# Substitutions in a nanobody against a Mesorhizobium DUF982 protein

The target is a DUF982 domain-containing protein from Mesorhizobium.

Target sequence: MSRSAKRKPVTLDEIEAGLDLIARLMEKFPREAELLTPHWRALVFQRDKRIEAATILAAAKERLTRSPDRTARQSS

Starting nanobody, numbered sequentially along the chain, as is the target: DVQLVESGGGLVQPGGSLRLSCAASGFTSGILAMGWFRQAPGKEREFIGAIIMILGGTFYAVSVKGRFTISRDNSKNTLYLQMNSLRPEDTAVYYCAAERPLGSNRGNYRDYWGQGTLVTVSS

In silico complex, binder last:
């Protein structure tokens, strides 16, 4: 049985849709556009965090699954 | 599709308060934003305020900031508009709106509108 948090972690696709939404809202409501910048920055922060985590995990997996022949290719 | 039904409109005296509700049903899981608009006869539809679902941020038109508050109840898929310090110029049909993407493509989205609820503020 999974333990659910009150809020699920947002996905990268949802973050991108949110940024697209904020861009549309800024265009639709120029008088209020400055009020949207904190929401934009929050989404960018979440996007950057997701991308960094994925990059780190991929790099770590590469080190663990590296073929021994990568080292052999250097000696050959 | 998303279906939106507003309720809570009515007649109120100046300086009074009223709370509008917007019940969302159907395919609500993809809604990116919900908001409130109003339209007085012969005037353009006016933006009031909105909530951005992904992180819960709100923003309001200058004309209502400080008097109107948007909130939501996720367990009931309901958006609220608390209207305080009402004035005769707030008289309008109030509409709930929602925006949902159509698939994953950027710029491919759909707006949904309720039928509106009438608020009359009479002196």
């Amino acid at each position: 049985m999974s333990r659910s948090a009150k809020r699920k972690p947002v996905t990268l696709d949802e973050i991108e849709a949110g940024l697209d939404l904020i861009a549309r809202l800024m265009e639709k409501f120029p008088r209020e556009a400055e009020l949207l910048t904190p929401h934009w920055r929050a989404l960018v922060f979440q996007r950057d965090k997701r991308i960094e985590a994925a990059t780190i995990l991929a790099a770590a997996k590469e080190r663990l699954t590296r073929s021994p022949d990568r080292t052999a290719r250097q000696s050959s | 599709d998303v279906q939106l039904v507003e309720s809570g409109g009515g007649l109120v005296q100046p300086g009074g308060s009223l709370r509008l509700s917007c019940a969302a049903s159907g395919f609500t899981s993809g809604i990116l934003a919900m908001g409130w608009f109003r339209q007085a006869p012969g005037k353009e539809r006016e933006f009031i305020g909105a909530i951005i679902m992904i992180l819960g941020g709100t923003f309001y038109a200058v004309s209502v900031k400080g008097r109107f508050t948007i909130s939501r109840d996720n367990s009931k898929n309901t958006l609220y508009l608390q209207m305080n310090s009402l004035r005769p110029e707030d008289t309008a049909v109030y509409y709930c709106a929602a925006e949902r993407p159509l698939g994953s493509n950027r710029g491919n989205y759909r707006d949904y509108w309720g039928q509106g609820t009438l608020v009359t503020v009479s002196s």

All structures and outcomes here are computed predictions, and none has been tested by experiment.

## 1. F59V

The predicted consequence of F59V for complex formation is no real difference. In CDR2, the binder's Phe59 rests against target Leu35 and Leu36, and the smaller valine reaches the same leucines, although binder Ile54 loses target Val10. A branched hydrophobic side chain seems able to replace the ring in this setting. The starting design remains the parent sequence.

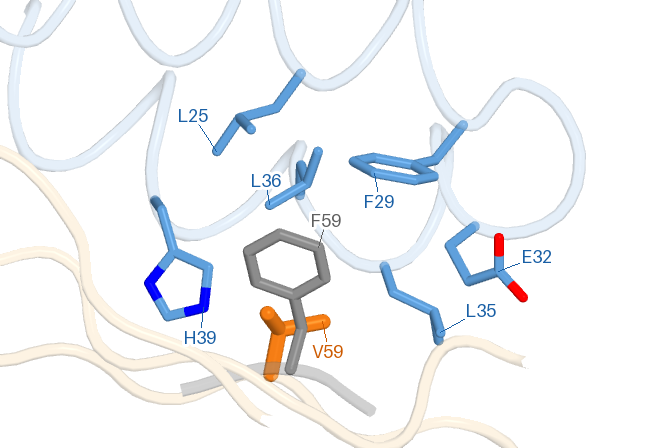
F59V near target Leu25, Phe29, Glu32, Leu35, Leu36 and His39, with the old side chain gray, the new one orange and target residues blue. The close-ups each come from a single predicted structure, whose polar contacts are dashed; a bond that most other predictions lack is treated as absent in the text.

## 2. P101R

P101R greatly strengthens predicted binding to the target. Pro101 in CDR3 has no lasting contact, whereas arginine forms a salt bridge with target Asp13 and lies against Ala17. Binder Arg106 also gains a bridge to target Asp13 and contacts with Glu16 and Ala17. A long, positive side chain probably helps settle the loop onto this acidic stretch of helix. This mutant becomes the parent sequence.

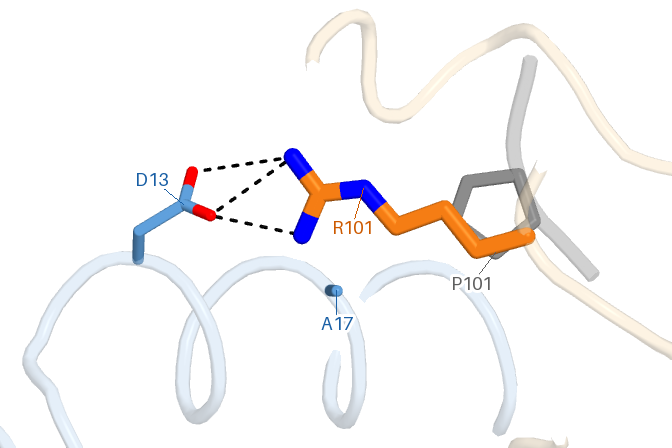
P101R with target Asp13 and Ala17.

## 3. R106H

Modelled binding after R106H is weaker. Arg106 in CDR3 pairs with target Asp13 and Asp20 while lying along Glu16 and Ala17; histidine only grazes Asp20. Shorter and mostly uncharged, it presumably cannot span these acidic side chains. Binder Phe59 also loses target Glu32. Arg106 stays.

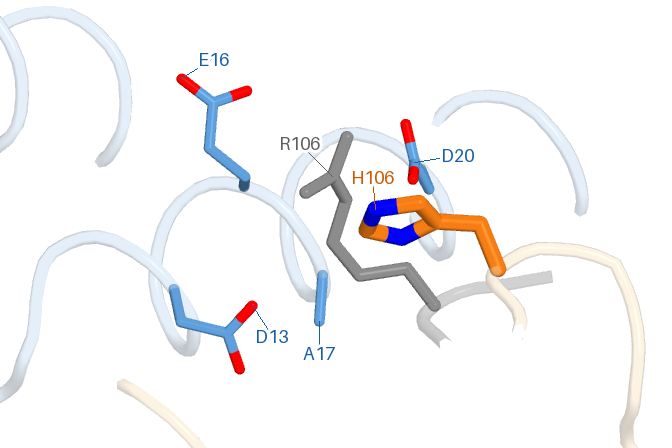
R106H beside target Asp13, Glu16, Ala17 and Asp20.

## 4. L55P

As far as predicted binding goes, L55P is detrimental. Leu55 in CDR2 sits against target Ala42 and Leu43. Proline keeps these and adds target His39, but the neighbouring binder Ile54 loses target Ile15 and Leu43. Proline's restricted backbone may reshape the loop at that neighbour's expense. The substitution is dropped.

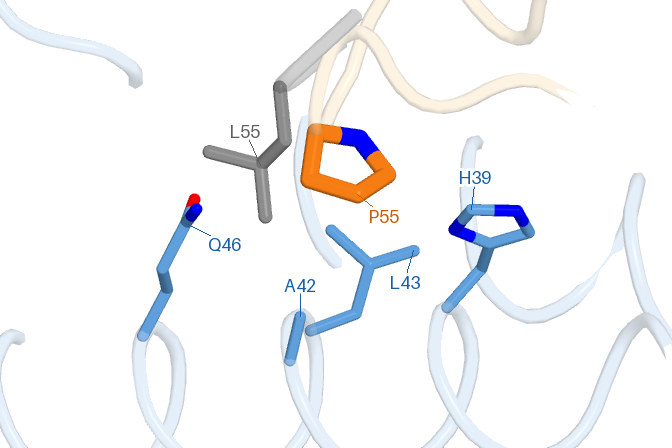
L55P with target His39, Ala42, Leu43 and Gln46.

## 5. F59Y

F59Y is expected to leave the binder about as sticky toward the target as before. In the parent sequence, Phe59 touches target Leu25, Glu32 and Leu36; tyrosine meets Leu35 and Leu36 as the binder shifts position. Binder Glu99 and Tyr109 gain target Leu21, and binder Arg106 settles against target Asp20, while binder Phe47, Ile52 and Ile54 give up some packing. These changes may offset one another. Phe59 is retained.

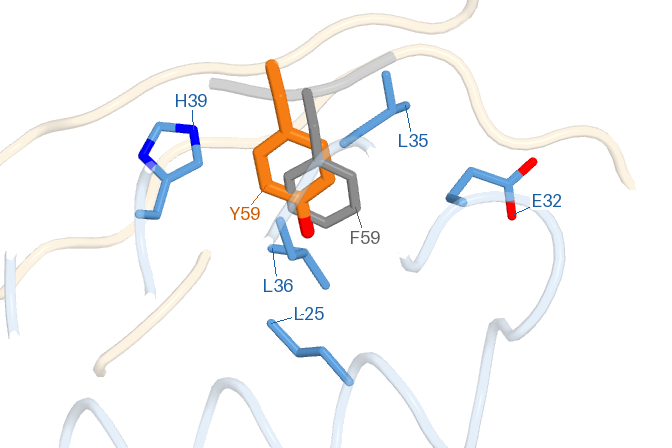
F59Y among target Leu25, Glu32, Leu35, Leu36 and His39.

## 6. D111E

For complex formation, the computed result of D111E is little change. Either acid at this CDR3 position forms a salt bridge with target Lys28, although binder Glu99 loses its own bridge to that lysine in the mutant. With the charge preserved, extra length appears to offer no advantage. The parent sequence keeps Asp111.

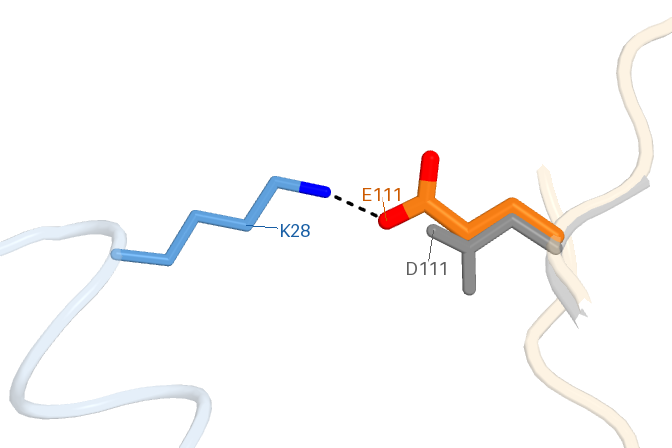
D111E and target Lys28.

## 7. R106K

R106K weakens modelled binding to the target. Lysine keeps the positive charge but merely brushes target Asp20, giving up arginine's bridges to Asp13 and Asp20 and its packing along the helix. Binder Leu55 gains target Gln46, and binder Tyr109 hydrogen-bonds to target Arg24, without making up the difference. In this parent sequence, arginine's reach and broad guanidinium group seem to matter beyond charge alone. Lysine is not adopted.

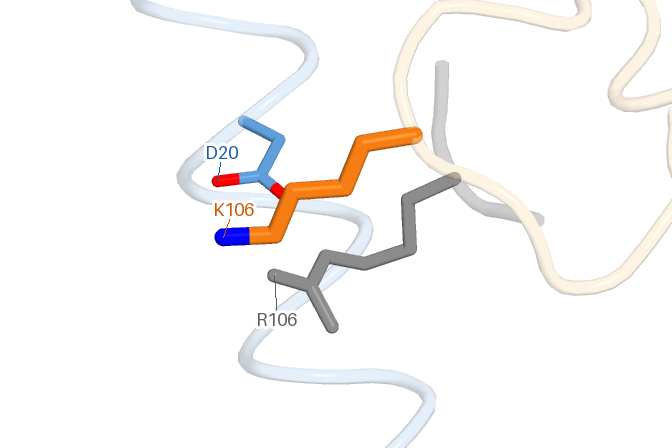
R106K near target Asp20, with the old binder superimposed on the new pose.

## 8. A33L

Predicted binding after A33L is stronger. Ala33 in CDR1 touches target Leu21, and leucine extends to Leu25 as well, probably covering this hydrophobic patch more fully. The gain comes despite losses elsewhere: binder Phe59 leaves target Glu32, and the salt bridges from binder Glu99 to target Lys28 and from binder Arg106 to target Asp13 disappear. The parent sequence is now A33L+P101R.

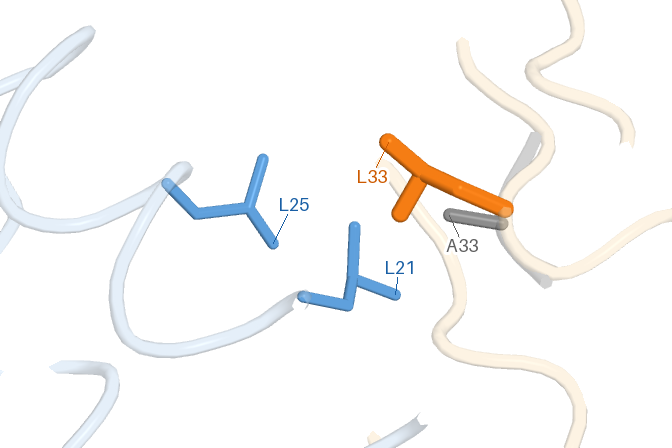
A33L with target Leu21 and Leu25.

## 9. R106L

In terms of computed binding, R106L is roughly neutral. Arg106 now bridges only to target Asp20, which leucine scarcely reaches, and binder Phe37 loses target Phe29. Histidine and lysine were costly here before A33L, when arginine also engaged target Asp13. Its reduced role may explain the tolerance, though leucine was not tried in that earlier background. Arg106 remains.

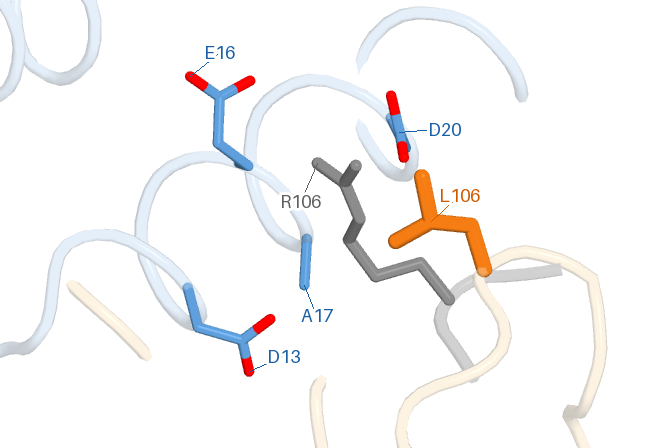
R106L alongside target Asp13, Glu16, Ala17 and Asp20.

## 10. G57R

In the model, G57R makes the binder neither noticeably more nor less sticky. Gly57 in CDR2 hardly meets target His39, while arginine lies against it. Binder Leu55 meanwhile exchanges target Ala42 for His39. The added charge finds no salt bridge, and the new packing apparently brings little net benefit. The parent sequence is unchanged.

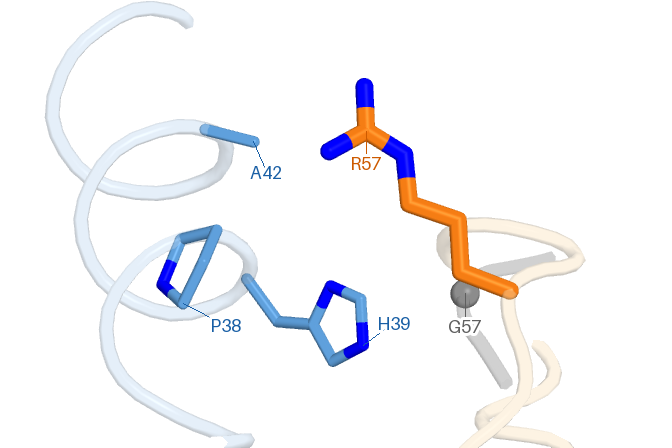
G57R near target Pro38, His39 and Ala42.

## 11. L55E

The predicted effect of L55E on complex formation is a loss. Binder Leu55 contacts target Ala42 and Leu43; glutamate keeps Leu43, leaves Ala42, and both touches and hydrogen-bonds to His39. Placing a carboxylate against a largely nonpolar surface probably costs more in lost hydration than the hydrogen bond returns. Leu55 stays.

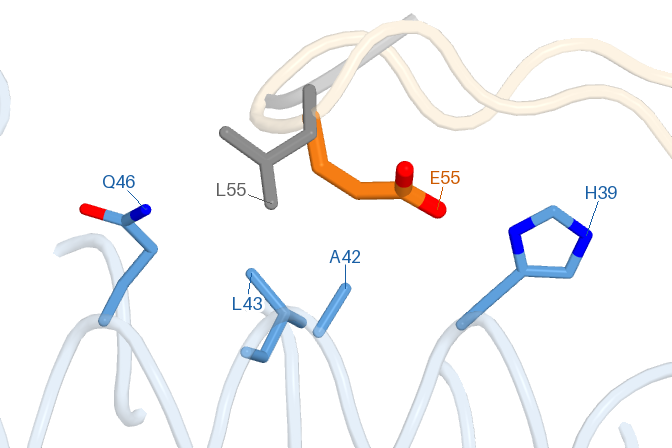
L55E beside target His39, Ala42, Leu43 and Gln46.

## 12. R101H

R101H is predicted to weaken binding to the target. The salt bridge from binder Arg101 to target Asp13 disappears, and histidine finds no stable partner. Binder Phe37 also loses target Phe29. Together with the original proline, this suggests that the position needs length and positive charge to engage the aspartate. Arg101 is kept.

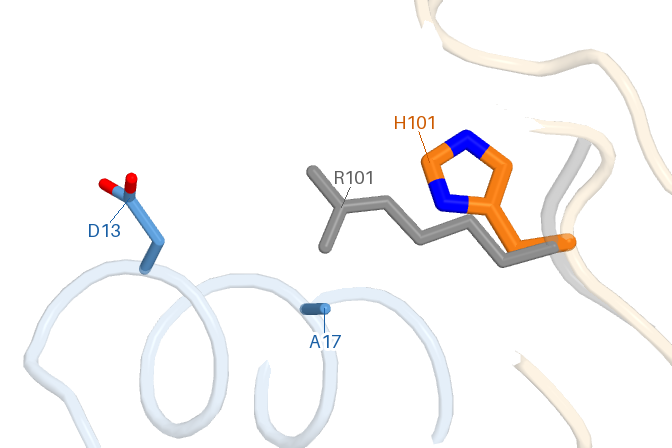
R101H with target Asp13 and Ala17.

## 13. E99W

Computed binding after E99W is much weaker. Glu99 in CDR3 forms a salt bridge with target Arg24, which tryptophan trades for contact with Leu21. Binder Leu32 and Tyr109 pick up target Ala17, but binder Ile52 and Phe59 both lose target Leu25. The likely costs are the missing charge pair and a bulky ring that disturbs packing elsewhere. The mutant is set aside.

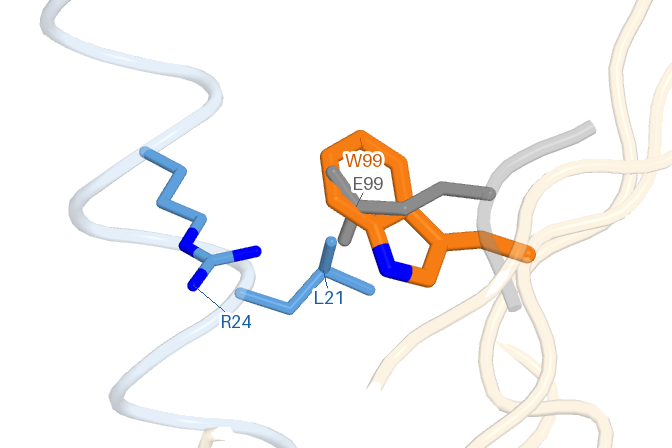
E99W next to target Leu21 and Arg24.

## 14. I54M

For predicted binding, I54M is strongly detrimental. Ile54 in CDR2 nestles among target Val10, Glu14, Ile15 and Leu43, and methionine touches the same residues. Elsewhere, binder Leu55 gains target His39 and binder Ile52 loses target Leu25. These contacts do not explain so large a drop, though isoleucine's branched, less flexible shape may fit better. Ile54 remains.

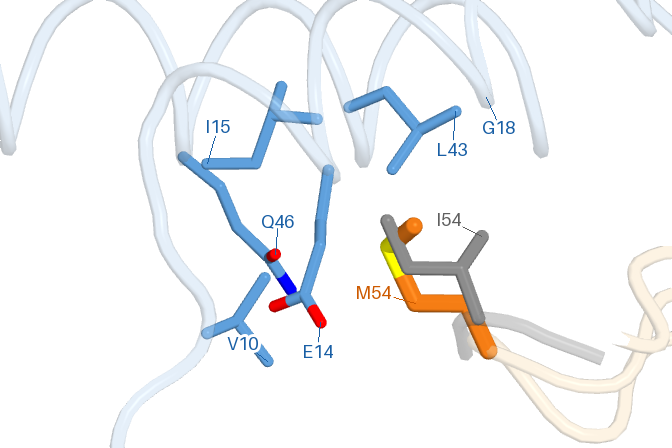
I54M among target Val10, Glu14, Ile15, Gly18, Leu43 and Gln46.

## 15. F59M

F59M is expected to render the binder far less sticky toward the target. Phe59 now rests on target Leu25 and Leu36, and methionine holds only Leu36. Binder Ile54 loses target Ile15, while binder Leu55 gains target Gln46. Valine and tyrosine were tolerated in earlier parent sequences, so methionine's flexibility or the changed background may matter more than the missing ring. Phe59 stays.

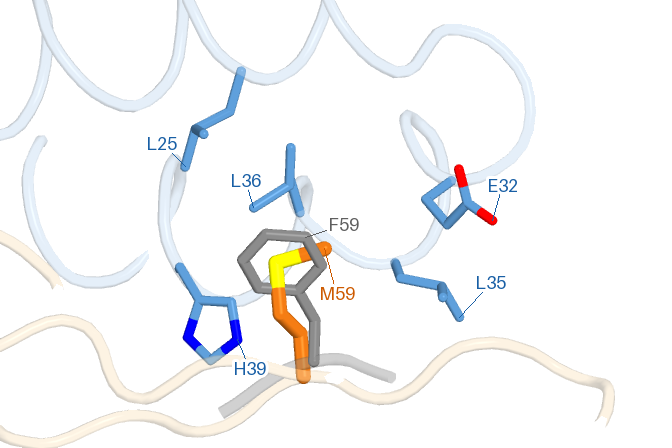
F59M with target Leu25, Glu32, Leu35, Leu36 and His39.

## 16. Y109W

The modelled consequence of Y109W for complex formation is a large loss. Tyr109 in CDR3 lies against target Arg24, and tryptophan spreads onto Asp20 and Leu21 too. Binder Leu32, Phe59 and Glu99 also gain contacts, but binder Ile52 loses target Leu25, and binder Ile54 loses target Val10 and Ile15. The larger ring may pull CDR2 away from more valuable packing. Tyr109 is retained.

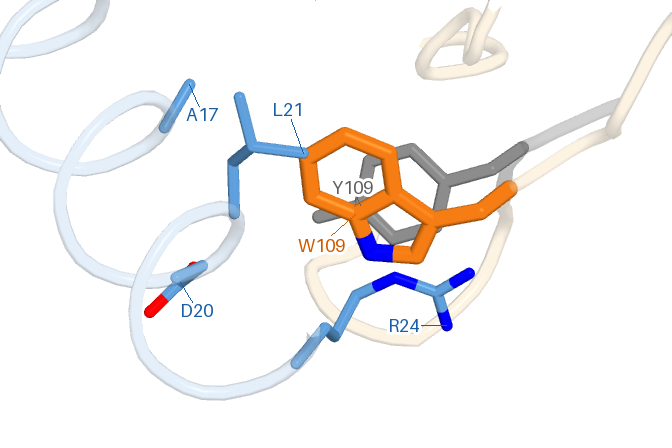
Y109W near target Ala17, Asp20, Leu21 and Arg24.

## 17. G56D

G56D strengthens predicted binding to the target. Neither glycine nor aspartate at this CDR2 position makes a persistent target contact. Binder Leu55 moves from target Ala42 to His39, and target Phe29 gains binder Phe59 while losing binder Phe37. Replacing a flexible glycine may favor a useful loop shape, but the contacts leave the cause unclear. The substitution is carried forward.

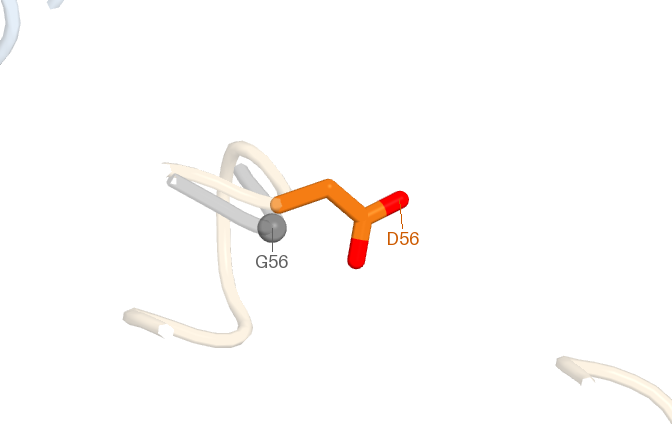
G56D, with no target residue near enough to be drawn.

## The resulting design and what the target favors

The best design overall is A33L+G56D+P101R, which is predicted to bind far better than the starting nanobody and has a confidently modelled interface.

Final sequence: DVQLVESGGGLVQPGGSLRLSCAASGFTSGILLMGWFRQAPGKEREFIGAIIMILDGTFYAVSVKGRFTISRDNSKNTLYLQMNSLRPEDTAVYYCAAERRLGSNRGNYRDYWGQGTLVTVSS

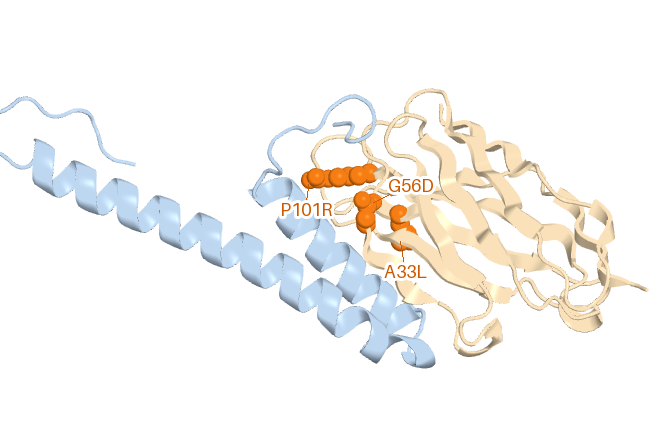
The whole final complex, with the target pale blue, the binder pale orange and the side chains of A33L+G56D+P101R as orange spheres.

The predictions favor charges that complement the target's helical surface. Binder Arg101 pairs with target Asp13, binder Arg106 with target Glu16 and Asp20, and binder Glu99 with target Arg24, which also hydrogen-bonds to binder Tyr109. Arginine at binder position 101 brings the largest predicted gain. At 106 it outperforms histidine and lysine, although leucine is tolerated in a background containing Leu33.

They also favor well-fitted hydrophobic side chains. Binder Leu33 covers target Leu21 and Leu25, while binder Phe47, Ile52 and Phe59 together meet target Ile22, Leu25, Phe29 and Leu36. Binder Ile54 fits among target Val10, Glu14, Ile15 and Leu43, and binder Leu55 rests on target His39 and Leu43. Aspartate is preferred to glycine at binder position 56, apparently for indirect reasons.

On the binder, the predictions argue against tryptophan at 99 or 109, methionine at 54 or 59, proline or glutamate at 55, and histidine in place of either interface arginine. Added contact is no sure benefit, particularly when it comes at the expense of a salt bridge to target Arg24 or the packing of binder Ile52 and Ile54.